Substitutions in a minibinder against a spider peptidase A2 domain

The binder covered a patch of strands and loops on a peptidase A2 domain-containing protein from Araneus ventricosus, a surface that mixed hydrophobic side chains with charged ones. The target sequence may represent just one domain of that protein.

Target: MTATGDLQKFDRLLITDRKSDLRFSVDSGASISFVPAKIYRGRRGSNFMLSAANSTRIRTYGELHLNINIGLRRIFPFAFIIANVSHPILGMDFLTKYALILDFKKKLLTDSLTSLQAVGTPSR

Starting binder, 91 residues: EDEEVYTLKDGSELVAAFVEPDEGDARALRSLYLISPALNLFYFFKFLRDGTVKAFVNGEKIEVDARAKSLAEARRVARRLIREVKAALNQ

Predicted complex (target, then binder):
Amino acid sequence: MTATGDLQKFDRLLITDRKSDLRFSVDSGASISFVPAKIYRGRRGSNFMLSAANSTRIRTYGELHLNINIGLRRIFPFAFIIANVSHPILGMDFLTKYALILDFKKKLLTDSLTSLQAVGTPSR
Amino acid sequence: EDEEVYTLKDGSELVAAFVEPDEGDARALRSLYLISPALNLFYFFKFLRDGTVKAFVNGEKIEVDARAKSLAEARRVARRLIREVKAALNQ
């Protein structure tokens, strides 16, 4: 097994929110949607510790409300958790709230209510 | 990757991070995050290779009087923007 490349998330889909210009990774393995806090030293945020599906613990620092525009002819208001993540993440909480279906093989995010599709780019 | 933390007059923190652009954003040269969770402020600046500087506060576009056509210029503009934001938040 020579799968060092498998440590990359080949299945991540990147999509830009046209309102904030933040480039989100669509990650169905993440229970929560995040934006980066970039806090590295000494200061404490909330004592909230979140567990991702892979048992990773994430310290959080509050919420940021965004009005997401990803080209599905709808605006998706959502409160994102500000956390020590390396990049913005659209997680399962966002996808389930708005009934969006991720198809990584086709590189699509489909709005199940309208059948409109947003084409993302692979993270590679 | 330049990251610094500043303490504001009210005791809250402002975190500045001047980082590589998000994965796959070929038009961007650098990004600057200025984040104060206590004040619920999230500044995002994108330095584009064409010299344009795009700016956002809490996900809403704002106008900035800035251009930077090189990494050196982007670094200088980022430091200026950090000073301006700090000054505004300390008022």

Every structure and outcome here came from prediction, with no laboratory measurement behind it. Each step made substitutions in the baseline, the best binder up to that point, and was compared with it.

Step 1. Glu3→Tyr with Lys61→Trp made the modelled interaction much weaker. Glu3, on the binder's first strand, had rested against target Tyr40, while Lys61, in a loop, had only grazed target Lys19. The variant could not be placed reliably, so the effect of either new ring was unclear.

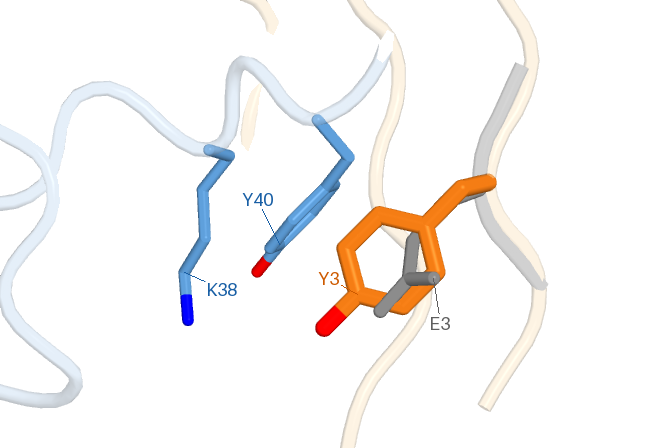
Glu3→Tyr overlaid on the earlier pose near target Lys38 and Tyr40, with the old side chain gray, the new one orange and target residues blue. The close-ups each come from a single predicted structure, whose polar contacts are dashed; only those that persist from model to model count as bonds in the text.

Step 2. Leu34→Val and Phe44→Tyr were predicted to boost binding, and both entered the baseline. Position 34, on the third strand, had no consistent target contact either way. On the fourth strand, Tyr44 lay against target Asp21 and Leu22 as phenylalanine had, and elsewhere binder Glu23 gained a hydrogen bond to target Ser123. A ring with a polar tip may suit this partly charged, partly hydrophobic spot, though neither substitution was tested alone.

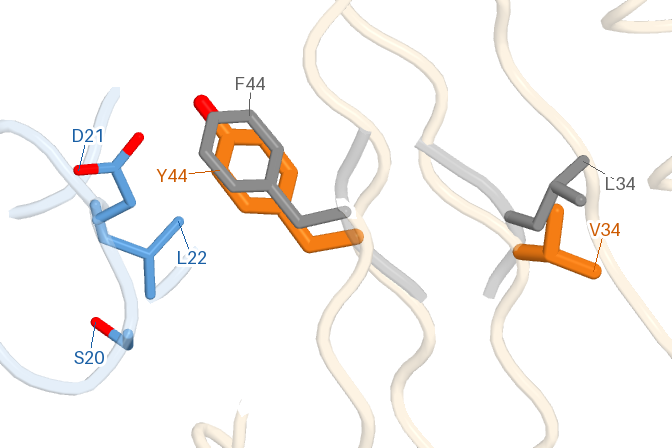
Phe44→Tyr and Leu34→Val, with target Ser20, Asp21 and Leu22.

Step 3. With Glu3→Asp and Val5→Asp, the design was far less likely to bind, by the model. Asp3 settled against target Lys38, where glutamate had brushed the stretch from Lys38 to Arg41, and position 5 still lacked a lasting contact. Binder Glu23, however, lost its packing on target Leu14 and its hydrogen bonds to Arg23 and Ser123. Aspartate favors strands poorly, so the pair may have unsettled the binder's sheet.

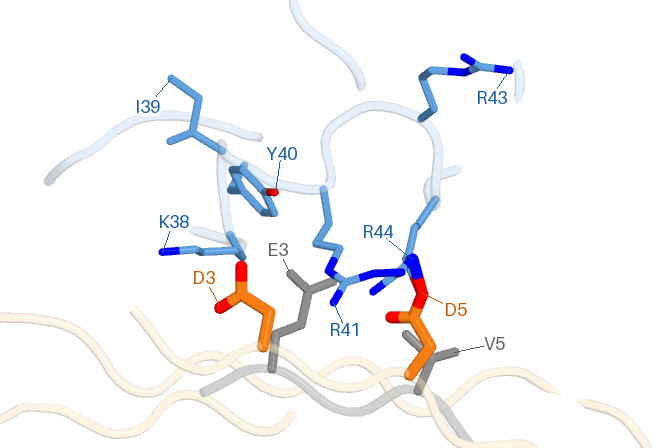
Glu3→Asp and Val5→Asp beside target Lys38, Ile39, Tyr40 and Arg41.

Step 4. Glu13→Ser and Gly59→Asn sharply diminished predicted binding. Glu13, on the second strand, had formed a salt bridge with target Arg43, which serine cannot make. Gly59 had skimmed target Lys19, Ser20 and Leu66 from a loop that may need glycine's flexibility. No dependable pose emerged to distinguish these explanations.

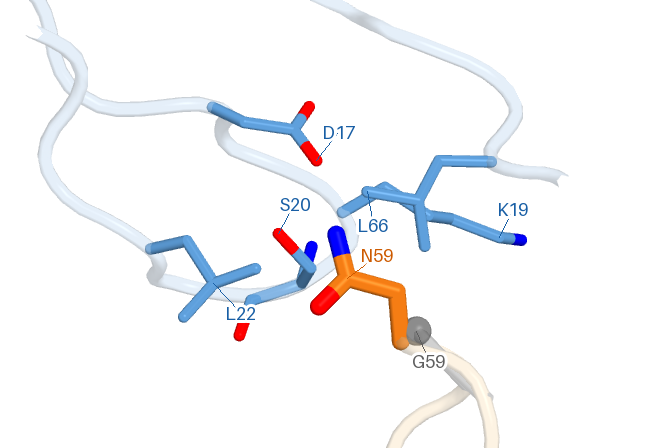
Gly59→Asn overlaid on the earlier pose near target Lys19, Ser20 and Leu66.

Step 5. Glu1→Ser with Tyr33→Arg left the modelled interaction far weaker, with no convincing placement. Glu1 had not engaged the target steadily, but Tyr33, on the third strand, had packed against target Pro36 and Lys38. Exchanging that ring for a positive charge beside a lysine seemed the likelier cause.

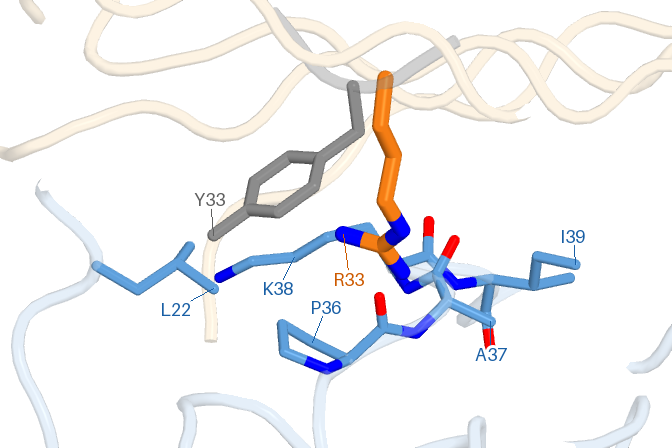
Tyr33→Arg overlaid on the earlier pose near target Pro36, Ala37 and Lys38.

Step 6. Pro37→Ile and Lys54→Ile were predicted to diminish binding greatly. Pro37 had leaned from a loop onto target Tyr61, and Lys54, on the fifth strand, had formed a salt bridge with target Asp21. The variant's position was uncertain. Losing either proline's backbone constraint or lysine's charge could have been responsible.

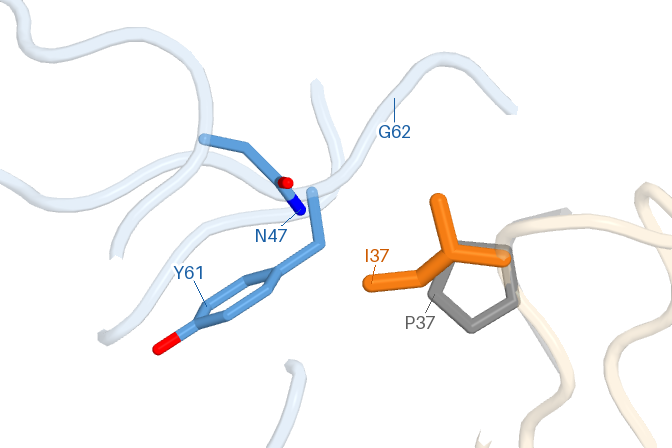
Pro37→Ile overlaid on the earlier pose near target Asn47, Tyr61 and Gly62.

Step 7. After Glu1→Asp and Tyr44→Leu, the model rated binding much less likely and found no reliable pose. The first substitution kept the charge of a terminal residue with no regular target contact. The second removed the ring lying against target Asp21 and Leu22, suggesting that hydrophobicity alone was not enough there.

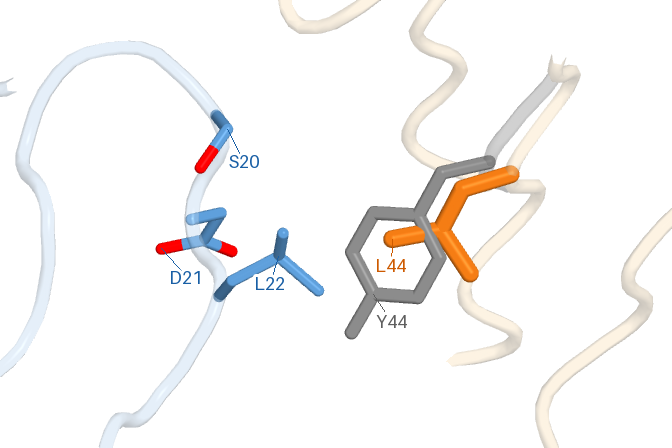
Tyr44→Leu beside target Ser20, Asp21 and Leu22.

Step 8. Ser31→Thr and Leu41→Arg strengthened the modelled interaction, and both were carried forward. Neither position, on the third and fourth strands respectively, touched the target consistently before or after, so contacts did not explain the gain. Threonine generally favors strands more than serine does, which might have helped indirectly, but its contribution could not be separated from arginine's.

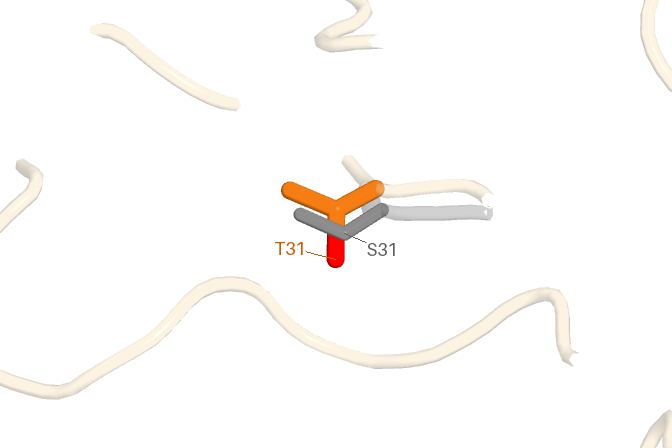
Ser31→Thr, with no target residue near enough to be drawn.

Step 9. Glu3→Phe with Val5→Tyr left predicted binding essentially unchanged, and the baseline was kept. Phe3 extended the contact with target Tyr40 to Lys38 and Arg41. Where valine had just reached target Arg43, Tyr5 packed against Gly42 and Arg43 and hydrogen-bonded to the Arg41 backbone. The pose also moved: binder Glu13 gained a hydrogen bond to the target Arg43 backbone, binder Val15 and Ala17 changed partners, and binder Glu23 left target Leu14. Gains and losses apparently cancelled.

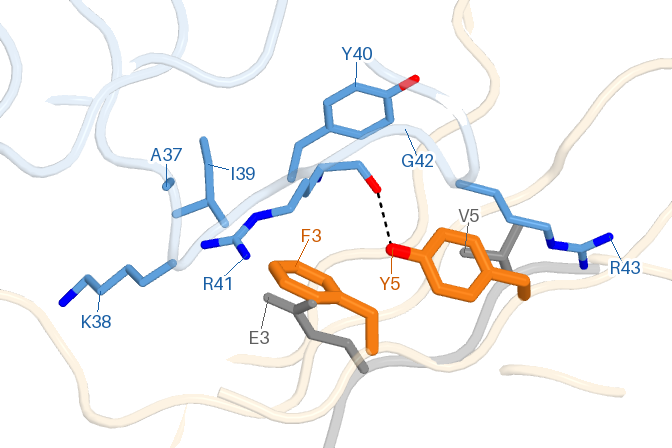
Glu3→Phe and Val5→Tyr, with the old binder overlaid on the new pose beside target Lys38 through Arg43.

Step 10. Glu13→Tyr and Tyr44→Leu weakened the modelled interaction severely, leaving the binder's placement unresolved. The pair removed both the charge that met target Arg43 and the ring against target Asp21 and Leu22. Leu44 had now accompanied a large loss with different partners, which strengthened the suspicion from step 7 without proving it.

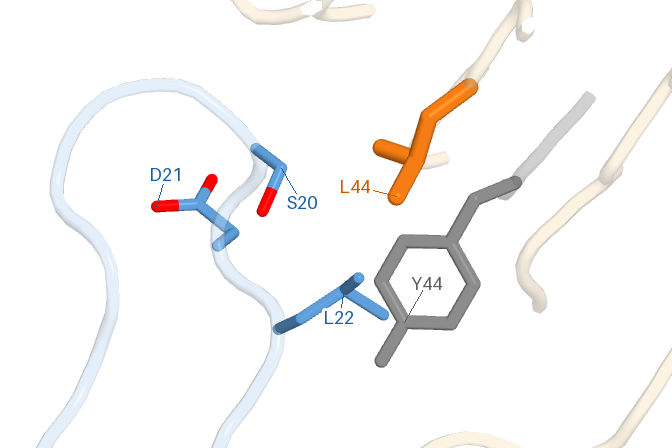
Tyr44→Leu with target Ser20, Asp21 and Leu22.

Step 11. Asp25→Trp and Pro37→Trp made binding far less likely, by the model. Loop position 25 moved from target Arg23 to Asp21 and Leu22, while Trp37 kept target Tyr61 and added Arg43 and Ile82. The binder shifted, and its Glu3 gained hydrogen bonds to the backbone of target Tyr40 and Arg41. Yet binder Glu13 lost its salt bridge, Ala17 left target Lys38, and Glu23 left target Leu14. The bulky rings probably made their new contacts at the expense of the original fit.

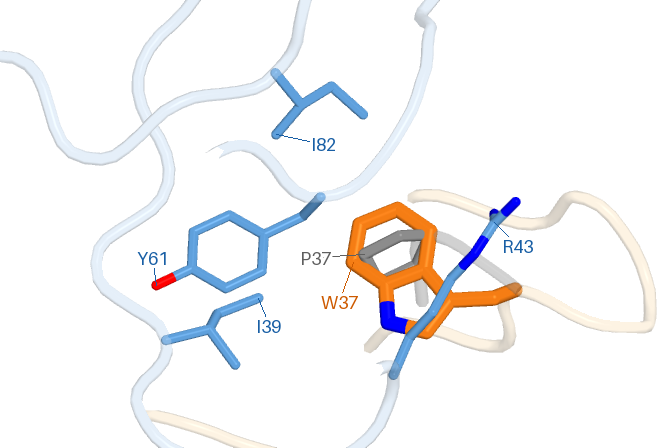
Pro37→Trp among target Ile39, Arg43, Tyr61 and Ile82.

Step 12. Tyr33→Phe with Lys54→Arg brought a steep fall in predicted binding. Both were conservative, keeping a ring at the position facing target Pro36 and Lys38 and a positive charge at the one facing target Asp21. Even so, no trustworthy pose remained. The tyrosine hydroxyl or lysine's particular shape may have mattered, but the earlier contacts could not say which.

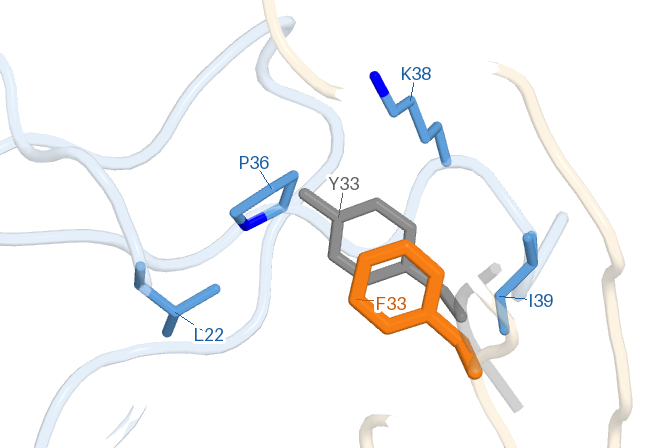
Tyr33→Phe near target Pro36, Lys38 and Ile39.

Step 13. With Val15→Ala and Glu23→Lys, the modelled interaction got weaker. Ala15, on the second strand, still met target Ile39. Glu23 had packed on target Leu14 and Ser123 and hydrogen-bonded to Ser123 and, through a backbone bond, Arg23, whereas Lys23 only brushed Leu14 and Arg23. Binder Glu13 also lost its salt bridge to target Arg43. A positive charge plausibly fitted poorly near the target's arginines, though the smaller alanine may have contributed.

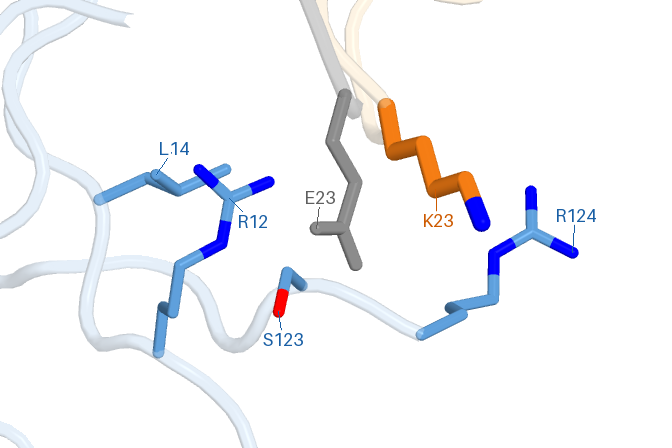
Glu23→Lys near target Arg12, Leu14, Ser123 and Arg124.

Step 14. Glu3→Leu and Phe56→Ile were predicted to diminish binding markedly, and the complex had no well-defined arrangement. Glu3 had touched target Tyr40, and Phe56, on the fifth strand, had covered target Ser20 and Asp21. Since position 3 had accepted a hydrophobic residue in step 9, losing the flat ring at 56 was the more plausible cause.

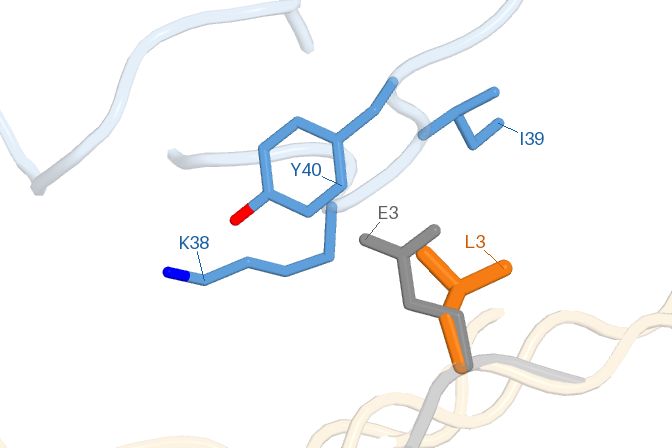
Glu3→Leu overlaid on the earlier pose near target Lys38, Ile39 and Tyr40.

Step 15. For Ala17→Leu with Glu60→Ala, the computed likelihood of binding dropped heavily. Ala17, on the second strand, had sat against target Lys38, where leucine might be crowded. Loop residue Glu60 had packed on target Lys19 and formed a salt bridge that alanine cannot supply. Without a credible pose, both explanations stayed open.

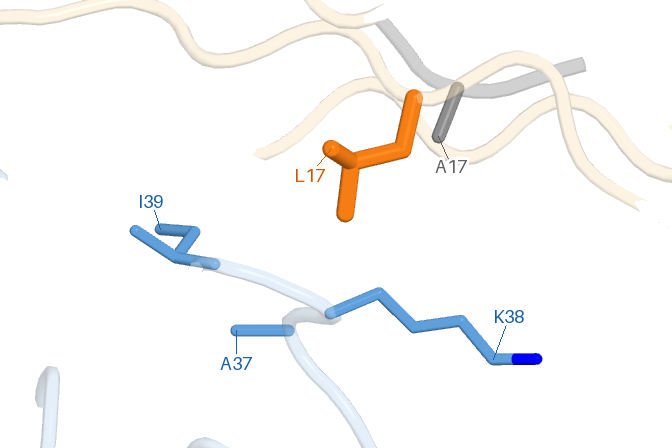
Ala17→Leu beside target Ala37, Lys38 and Ile39.

Step 16. Lys46→Arg and Phe56→Trp gave a much weaker modelled interaction. On the fourth strand, Arg46 retained the salt bridge to target Asp21 but lost lysine's packing and its hydrogen bond to that residue's backbone. Trp56 still covered target Ser20 and Asp21 and added hydrogen bonds to the backbone of Lys19 and Ser20. Farther away, binder Val5 reached target Arg41, but Ala17 left target Lys38 and Glu23 lost target Leu14 and Arg23. Larger side chains around Asp21 may have disturbed the wider fit.

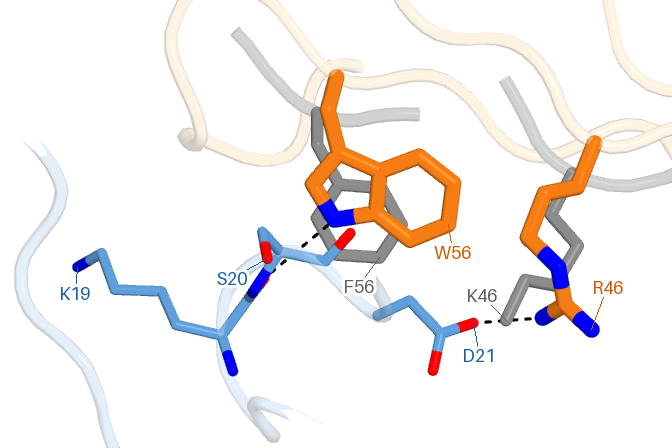
Phe56→Trp and Lys46→Arg with target Lys19, Ser20 and Asp21.

Step 17. Glu13→Tyr with Lys61→Glu made the design much less likely to bind in the model, which could not settle on a pose. Lys61 had hardly met target Lys19, and an acid there might have seemed complementary. As in steps 4 and 10, however, the glutamate that paired with target Arg43 was gone, pointing to that salt bridge as a possible common cause.

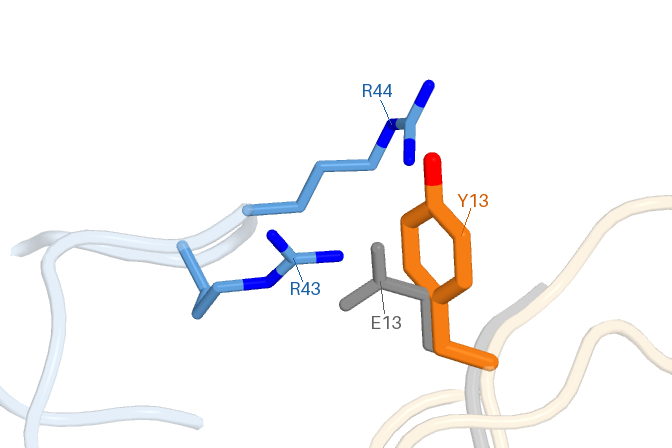
Glu13→Tyr overlaid on the earlier pose near target Arg43 and Arg44.

Step 18. Gly24→Asp and Tyr33→Phe greatly diminished predicted binding, and no reliable placement was found. Gly24 had made a backbone hydrogen bond with target Arg23, and adding a side chain may have strained its loop. The ring that had faced target Pro36 and Lys38 also lost its hydroxyl, as in step 12, so either substitution could have been at fault.

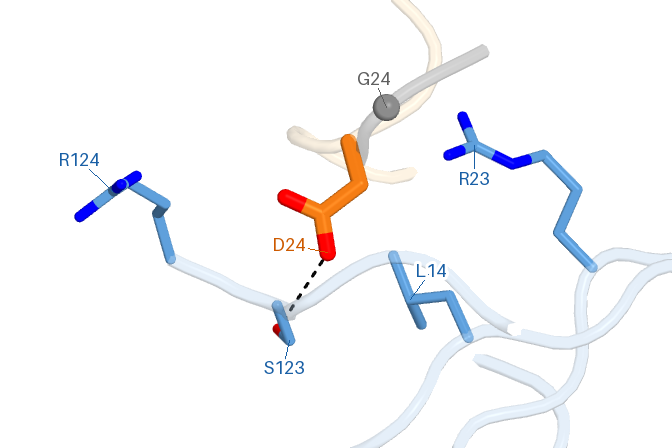
Gly24→Asp near target Leu14, Arg23, Ser123 and Arg124.

The best design overall came from step 8 and carried Ser31→Thr, Leu34→Val, Leu41→Arg and Phe44→Tyr. Its modelled interaction was much stronger than the starting binder's, and its interface was predicted with confidence.

Final binder: EDEEVYTLKDGSELVAAFVEPDEGDARALRTLYVISPALNRFYYFKFLRDGTVKAFVNGEKIEVDARAKSLAEARRVARRLIREVKAALNQ

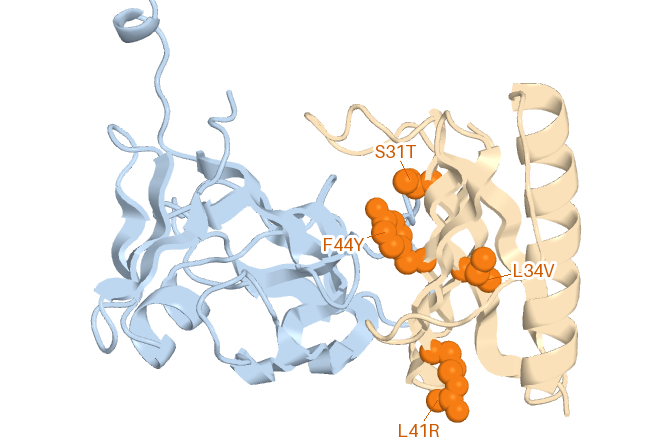
The final complex, with the target pale blue, the binder pale orange and side chains that differ from the start shown as orange spheres.

Because substitutions came in pairs, the preferences at individual positions remained inferences. Around target Ser20, Asp21 and Leu22, the predictions favored binder lysines at 46 and 54 to pair with the aspartate, flanked by the rings of Tyr44 and Phe56. They also favored acids facing the target's basic residues: Glu13 at target Arg43, Glu60 at target Lys19, and Glu23 beside target Arg23 and Ser123. Along target Pro36 to Ile39, the preferred binder offered Tyr33 and the compact Val15 and Ala17, with Pro37 against target Tyr61 and glycines at loop positions 24 and 59. Binder Ile35 and Phe42 supplied further hydrophobic packing but were never varied.

The predictions disfavored removing those charges, replacing the rings with aliphatic side chains, adding aspartates to the first strand, and introducing tryptophans, even where they made new contacts. Conservative swaps at the interface were not reliably tolerated either. The favored route preserved the existing fit, adding a hydroxyl at 44 alongside substitutions at strand positions with no consistent target contact.